Q: The target is the SGNH hydrolase-type esterase domain-containing protein from Pinctada imbricata, possibly one domain of it.

Target sequence: MKTKTESECLTDLQKLVTETKELKKGAKIVISLPPNRGDSPCLNHKTNIINATVKSIFAEDRGVFVCDNSNLSYRGEPDARYICNDGVHPTPAGKRVLFGNIRQAIARVLIR

Starting minibinder: SKRIYLIHHNWLGEPGNDGDYSVVRDANGRLRLRAVDKDGRVVEVELPPADDPVIILASKAASKRSLDALRN

Structure prediction before any mutation:
Amino acid sequence: MKTKTESECLTDLQKLVTETKELKKGAKIVISLPPNRGDSPCLNHKTNIINATVKSIFAEDRGVFVCDNSNLSYRGEPDARYICNDGVHPTPAGKRVLFGNIRQAIARVLIR
Amino acid sequence: SKRIYLIHHNWLGEPGNDGDYSVVRDANGRLRLRAVDKDGRVVEVELPPADDPVIILASKAASKRSLDALRN
């Protein structure tokens, strides 16, 4: 099984954002960032790099709103309240937090 | 009015996150984020009022679905 590199993930994201803006003029885009993982320290480090880079790339883009899901984490690791023991899938409580974060991001779009 | 595109948070192509949740509009026209697990358990959060749709774009196997949604 082949895993995307950080660069490939970022390139794919930027392409999707660009194509969305081109096909749907005036679109606002909310990017929900992946939460921390407990199944692989390597993948969790990759997640941290991607999340920081996405925030930097889109910091000045008025049409893009980044939704940080770090409140599902404690000190850079999954919070057991919100992420199942597999280290990957959200619990029902974790889904409510994720949805609340998305709600906040959408509210930011609607205000501006 | 603004059309909002929501990009799914599983960028690393992680299993089990495809289609985990959807945006639905209830009988009163209110937008909700909704997930239903295989046991039928529902998690919902109401979104702020919006006249325009909120459209979920996925970052992986749903890239074709995302492009198709953009064309419609």

A: The structures and binding outcomes here are all computed predictions, not measurements.

Q: Suppose someone swapped Y5V, V45I and S59Y into the binder. Would that be an upgrade for binding?

A: No, it is predicted to be a wash, so the start remains the running best. On the binder's first strand, V5 keeps the backbone pairing and contact with target T20, but loses target K24 and A27. I45 covers target F99 and R103 as valine does, while loop residue Y59 newly reaches target C9, D12 and L13. Gains and losses may cancel.

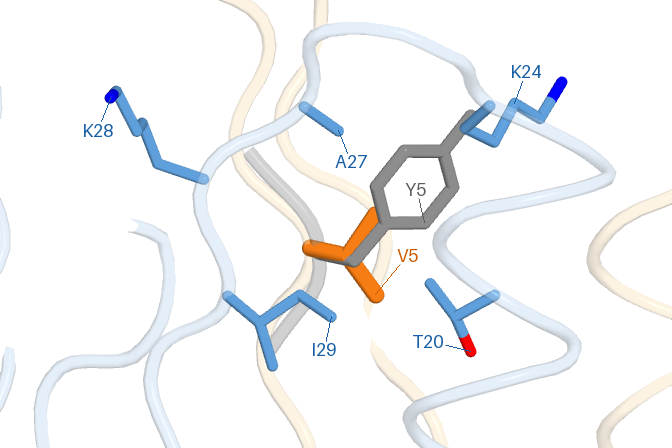
Y5V near target T20, K24 and A27, with the old side chain gray, the new one orange and target residues blue. In every panel, a dashed line is a polar contact in that particular model; the description keeps to bonds found in a majority of the models.

Q: Do I7V, L47A and A58R strengthen binding?

A: No, predicted binding gets weaker. First-strand V7 loses target L13 and I29, loop residue A47 loses target I106 and only grazes R103, and R58 finds no stable partner. Shrinking two hydrophobic side chains probably leaves the interface less filled.

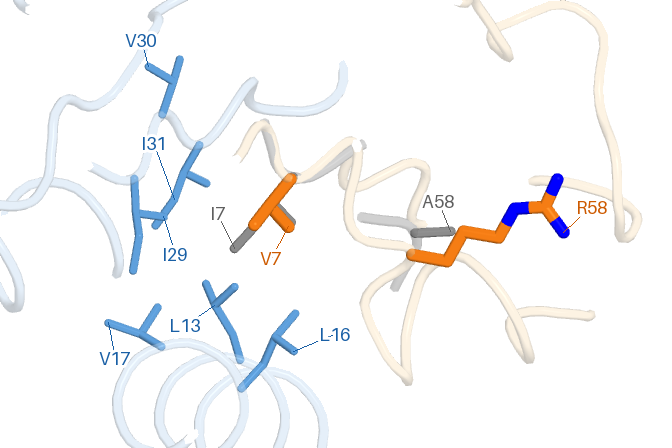
I7V and A58R with target L13, L16, I29 and I31.

Q: Can I order Y5S, L6Y and L33T without worrying about losing binding?

A: No, binding is expected to drop sharply, with no reliable docking. In the running best, these strand residues supply nonpolar surface: Y5 to target T20, K24 and A27, L6 to target V30 and I102, and L33 to target F99 and I102. Serine and threonine offer less of it, and tyrosine may crowd position 6.

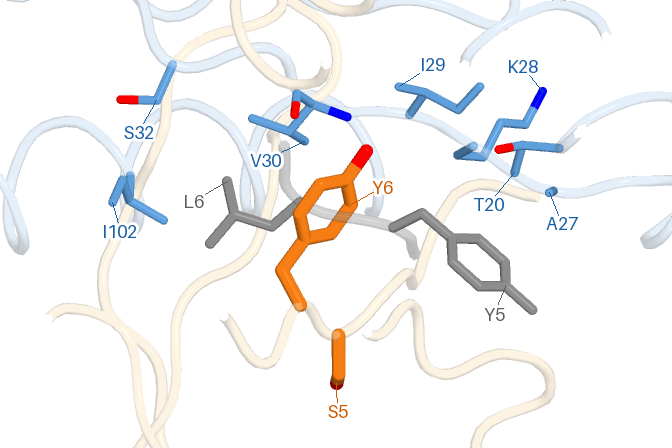
Y5S and L6Y laid onto the earlier pose, near target T20, V30 and I102.

Q: True or false: L47D, A50L and L70G would cost the binder some of its binding.

A: True, the predicted loss is large, and the mutant's placement is uncertain. Aspartate puts a charge where L47 meets target I106 and R103, and leucine adds bulk where A50 meets target L110. Glycine removes the side chain lying against target T20, L23 and K24, and may loosen the binder's helix. Any could be responsible.

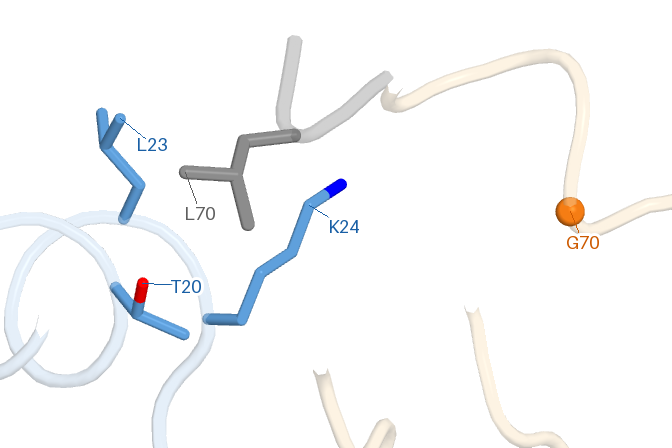
L70G laid onto the earlier pose, beside target T20, L23 and K24.

Q: Would swapping in E14D, G16P and N72D be an upgrade?

A: No, the prediction is about level. In the binder's loop, the shorter D14 loses target R37, while P16 gains a backbone hydrogen bond to target H89. The terminal residue only brushes target K24 either way.

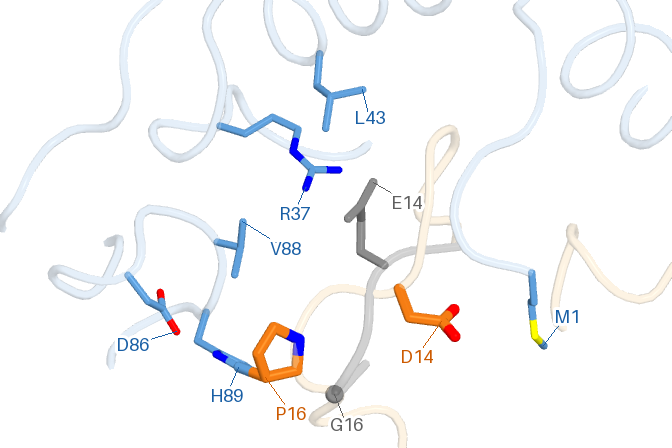
E14D and G16P near target R37, V88 and H89.

Q: Do W11F and E14D strengthen binding?

A: No, modelled binding stays about the same. Loop residue F11 keeps target L13, P34 and I50 and adds L33, but loses I31, V54 and tryptophan's hydrogen bond to the S32 backbone. This time D14 forms a salt bridge with target R37. The hydrophobic patch apparently accepts a smaller ring.

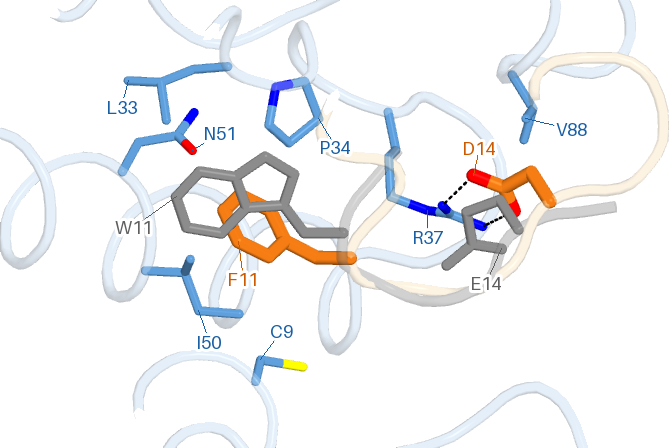
W11F and E14D with target L33, P34, R37 and I50.

Q: Can I safely order G16M with R34Y?

A: No, predicted binding falls steeply, and no dependable complex emerges. Loop residue G16 and strand residue R34 only skim target H89 and F99, respectively, so their contacts don't explain this.

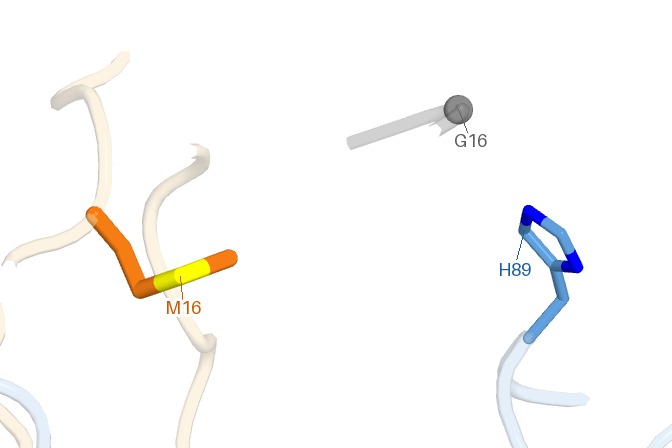
G16M laid onto the earlier pose, beside target H89.

Q: True or false: I7M and E14S would cost some binding.

A: False; binding is predicted to be retained, with no real gain. Flexible M7 keeps the strand pairing and target L16, I29 and I31, trading L13 for V17 and T20. S14 has only a faint contact with target R37, suggesting glutamate is dispensable in this design.

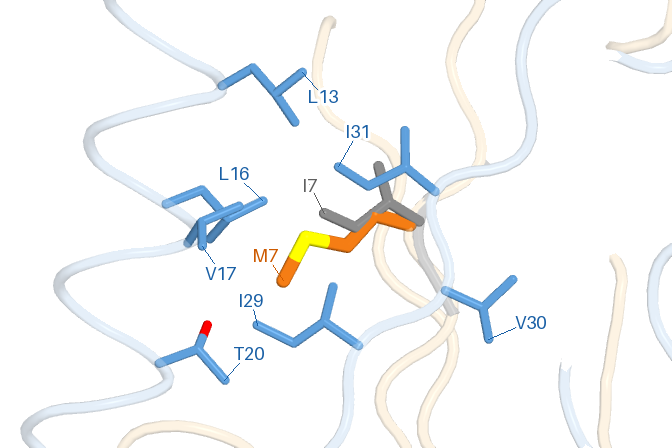
I7M among target L13, L16, V17, T20, I29 and I31.

Q: Suppose someone made L12A, R41Y and E46D. Is that an upgrade?

A: No, a predicted downgrade. Loop residue 12 gives up target C9 and I50 and touches L43 instead. On the fourth strand, position 41 stays clear of the target, and D46 gains a backbone hydrogen bond to target R103. Lost leucine packing is a plausible cause, though it isn't tested alone.

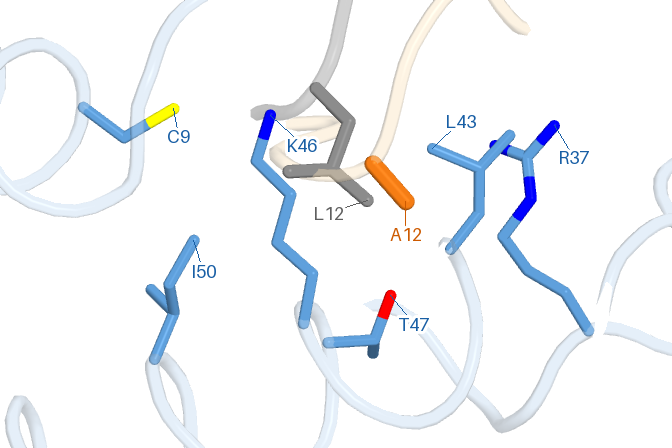
L12A near target C9, L43 and I50.

Q: Do I4V, V42S and L57Q strengthen binding?

A: No, it is predicted to be much weaker, with no trustworthy pose. In the running best, I4 rests on target V109 and L110, L57 rests on target L16, and V42 hardly reaches target R96. Making these strand residues smaller or polar could harm both the interface and the binder's fold.

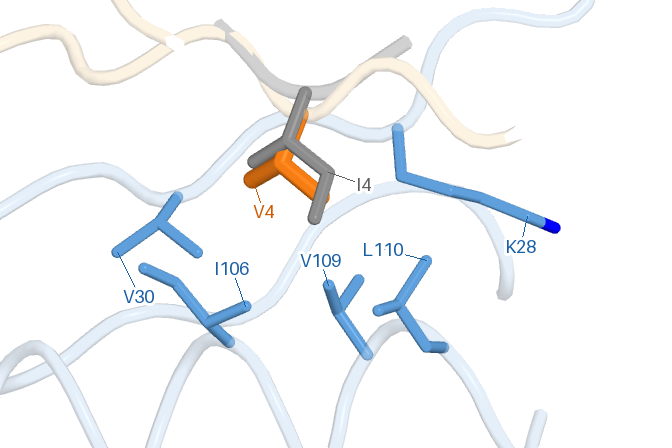
I4V near target V109 and L110.

Q: Can I order Y21M and L57S without losing binding?

A: No, expect a large drop; the mutant cannot be placed confidently. Methionine removes the second-strand ring that meets target F99, and serine removes the leucine against target L16. Both mutants with a polar residue 57 fare badly, hinting that it should stay hydrophobic, though each carries other swaps.

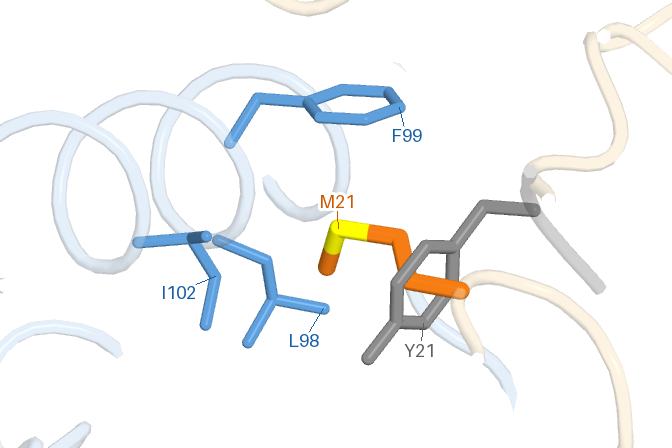
Y21M near target L98, F99 and I102.

Q: True or false: N17D, G19A and D52N would cost some binding.

A: False; predicted binding improves greatly, and this mutant becomes the running best. None of these loop positions has a stable target contact beforehand. Now D17 forms a salt bridge with target R37, while A19 and N52 remain unengaged. Nearby, binder W11 gains target K4 and C9, and binder E14 gains target L43. The charge pair may anchor the loop and alanine may stiffen it, but no swap can be credited alone.

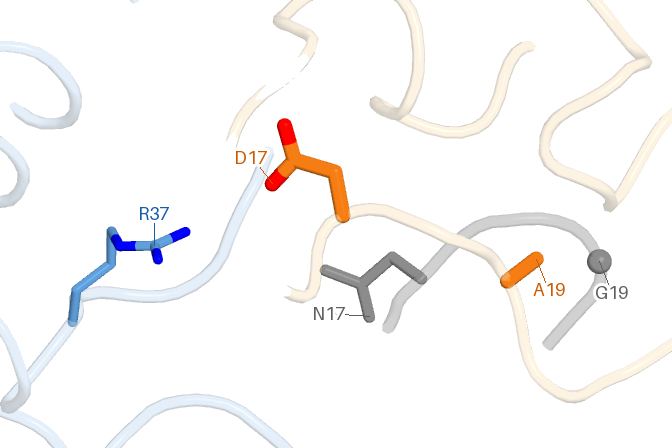
N17D and G19A near target R37, with the old binder laid onto the new pose.

Q: Would adding S1A and E14V to that design be an upgrade?

A: No, it is a downgrade in the prediction. Position 1 stays unengaged. In the running best, E14 touches target L43 and forms a salt bridge with target K46; uncharged V14 meets target P34 instead. The pose also shifts, and binder P15 loses its backbone hydrogen bond to target R37, so the cause may be the wider rearrangement.

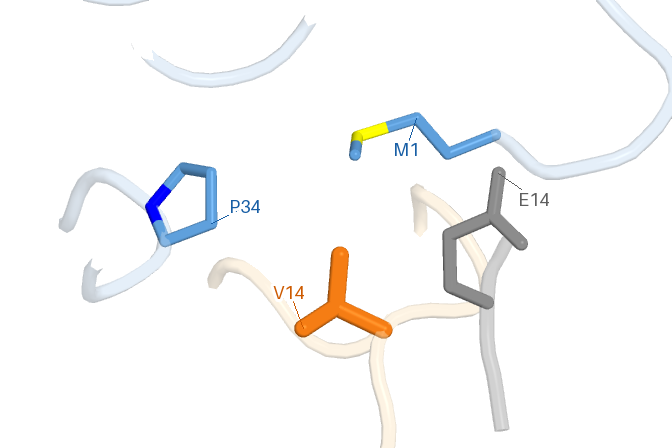
E14V near target M1 and P34, with the old binder laid onto the new pose.

Q: Do P15V and I56A strengthen binding?

A: No, computed binding gets far weaker. V15 lacks the backbone hydrogen bond to target R37, and neighboring binder E14 loses target L43 and K46. On the fifth strand, A56 loses a marginal contact with target I106. Proline's rigidity may organize the loop, though trimming I56 could also unsettle the fold.

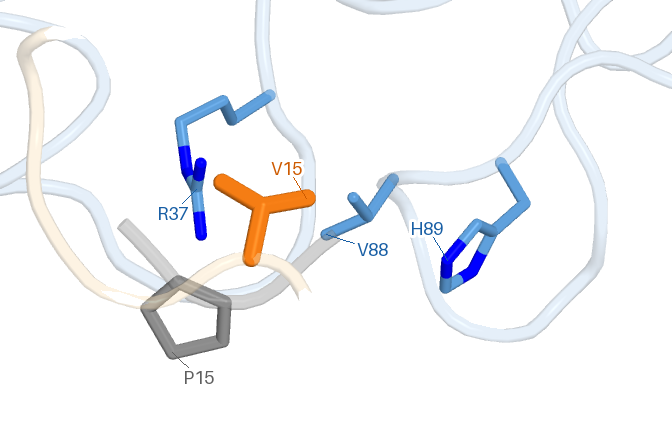
P15V beside target R37, V88 and H89.

Q: Can I order G16F, R34I and V43L without worrying?

A: Yes, predicted binding holds steady, though the running best is unchanged. In a shifted pose, F16 lies against target S32 through P35 and L98, so this loop position can accept bulk. I34 still only brushes target F99. Fourth-strand L43 keeps target R96 and F99 but loses P92 and K95, perhaps offsetting the gain.

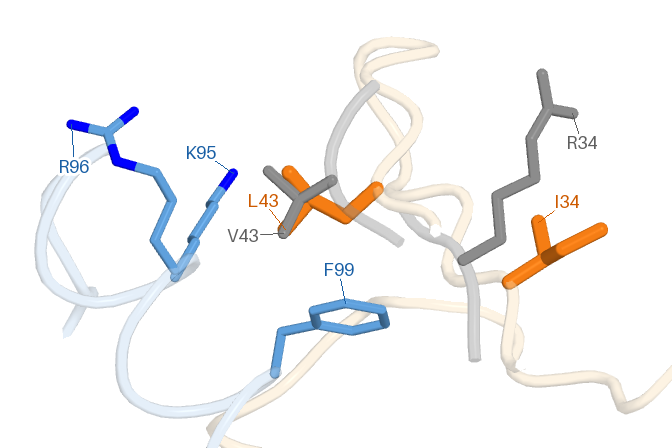
V43L and R34I near target K95, R96 and F99, with the old binder laid onto the new pose.

Q: True or false: A35Y, L47T and L70I would cost some binding.

A: True, a heavy loss is predicted, with no convincing docking. Tyrosine may crowd the spot where strand residue A35 meets target K95 and F99. Threonine offers target I106 less nonpolar surface than L47, and isoleucine, branched near the backbone, may suit the helix facing target L23 less well than L70.

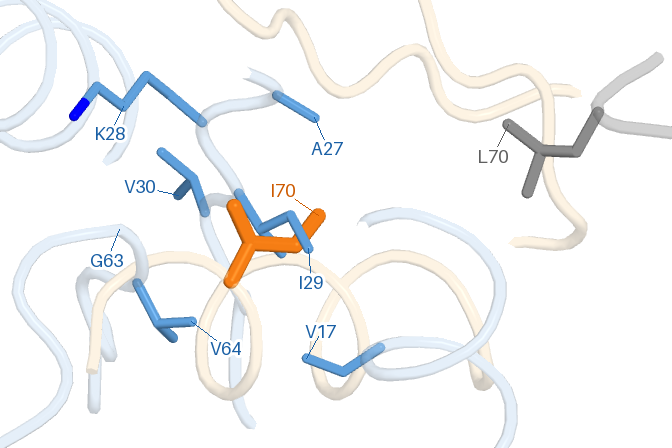
L70I laid onto the earlier pose, with target V17, A27, I29 and V30.

Q: Suppose someone swapped in W11L and P53V. Would that be an upgrade?

A: Yes, a predicted upgrade, and it becomes the running best. L11 keeps target C9, L13 and I50 and adds P34, though the backbone hydrogen bond to target K4 goes. V53 reaches target I106, which proline does not, and valine generally suits a strand better. The pose shifts: binder D17 meets target P90, and binder D18 hydrogen-bonds to target H89. Binder E14 loses its salt bridge with target K46, so that pair appears inessential. Either swap could drive the gain.

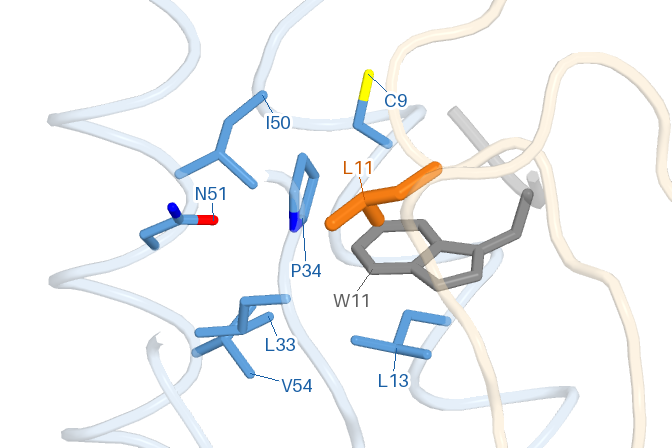
W11L among target C9, L13, P34 and I50.

Q: Which design is best overall?

A: The one carrying N17D, G19A, D52N, W11L and P53V. It is predicted to bind far better than the start, with a confidently modelled interface.

Final sequence: SKRIYLIHHNLLGEPGDDADYSVVRDANGRLRLRAVDKDGRVVEVELPPADNVVIILASKAASKRSLDALRN

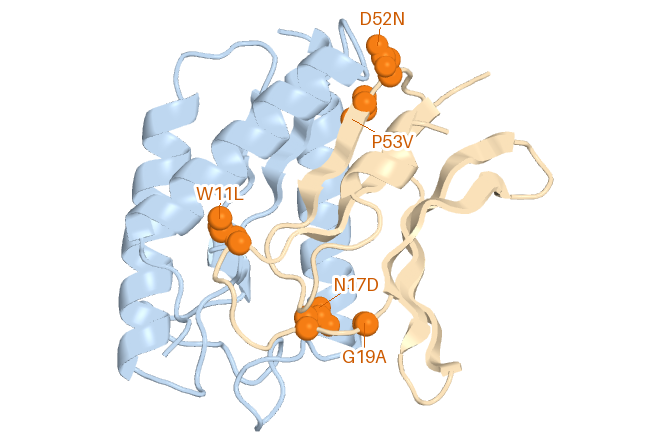
The final complex, with the target pale blue, the binder pale orange and side chains that differ from the start as orange spheres.

Q: What does this target want from a binder?

A: The predictions favor a strand that pairs with the backbone of target K28, V30 and S32, flanked by hydrophobic side chains. The binder's first strand does this at the start; in the final design, N52, V54, I56 and A58 take over.

They also favor nonpolar cover for target F99, I102 and I106, supplied by aromatic Y21 and aliphatic L33, V43, V45, L47, V53 and I55 of the binder, with a small residue at 35. Binder I7 meets target L16, and binder L70 lies against target T20, L23 and K24.

In the binder's loop, the favored pattern is leucines at 11 and 12 around target P34, proline at 15 by target R37, and aspartates at 17 and 18 by target P90 and H89.

Mutants that shrink the hydrophobic residues or make them polar, notably at binder 47 and 57, tend to fare worse, as does the one replacing P15. Such changes look best avoided, though each is seen only alongside other swaps.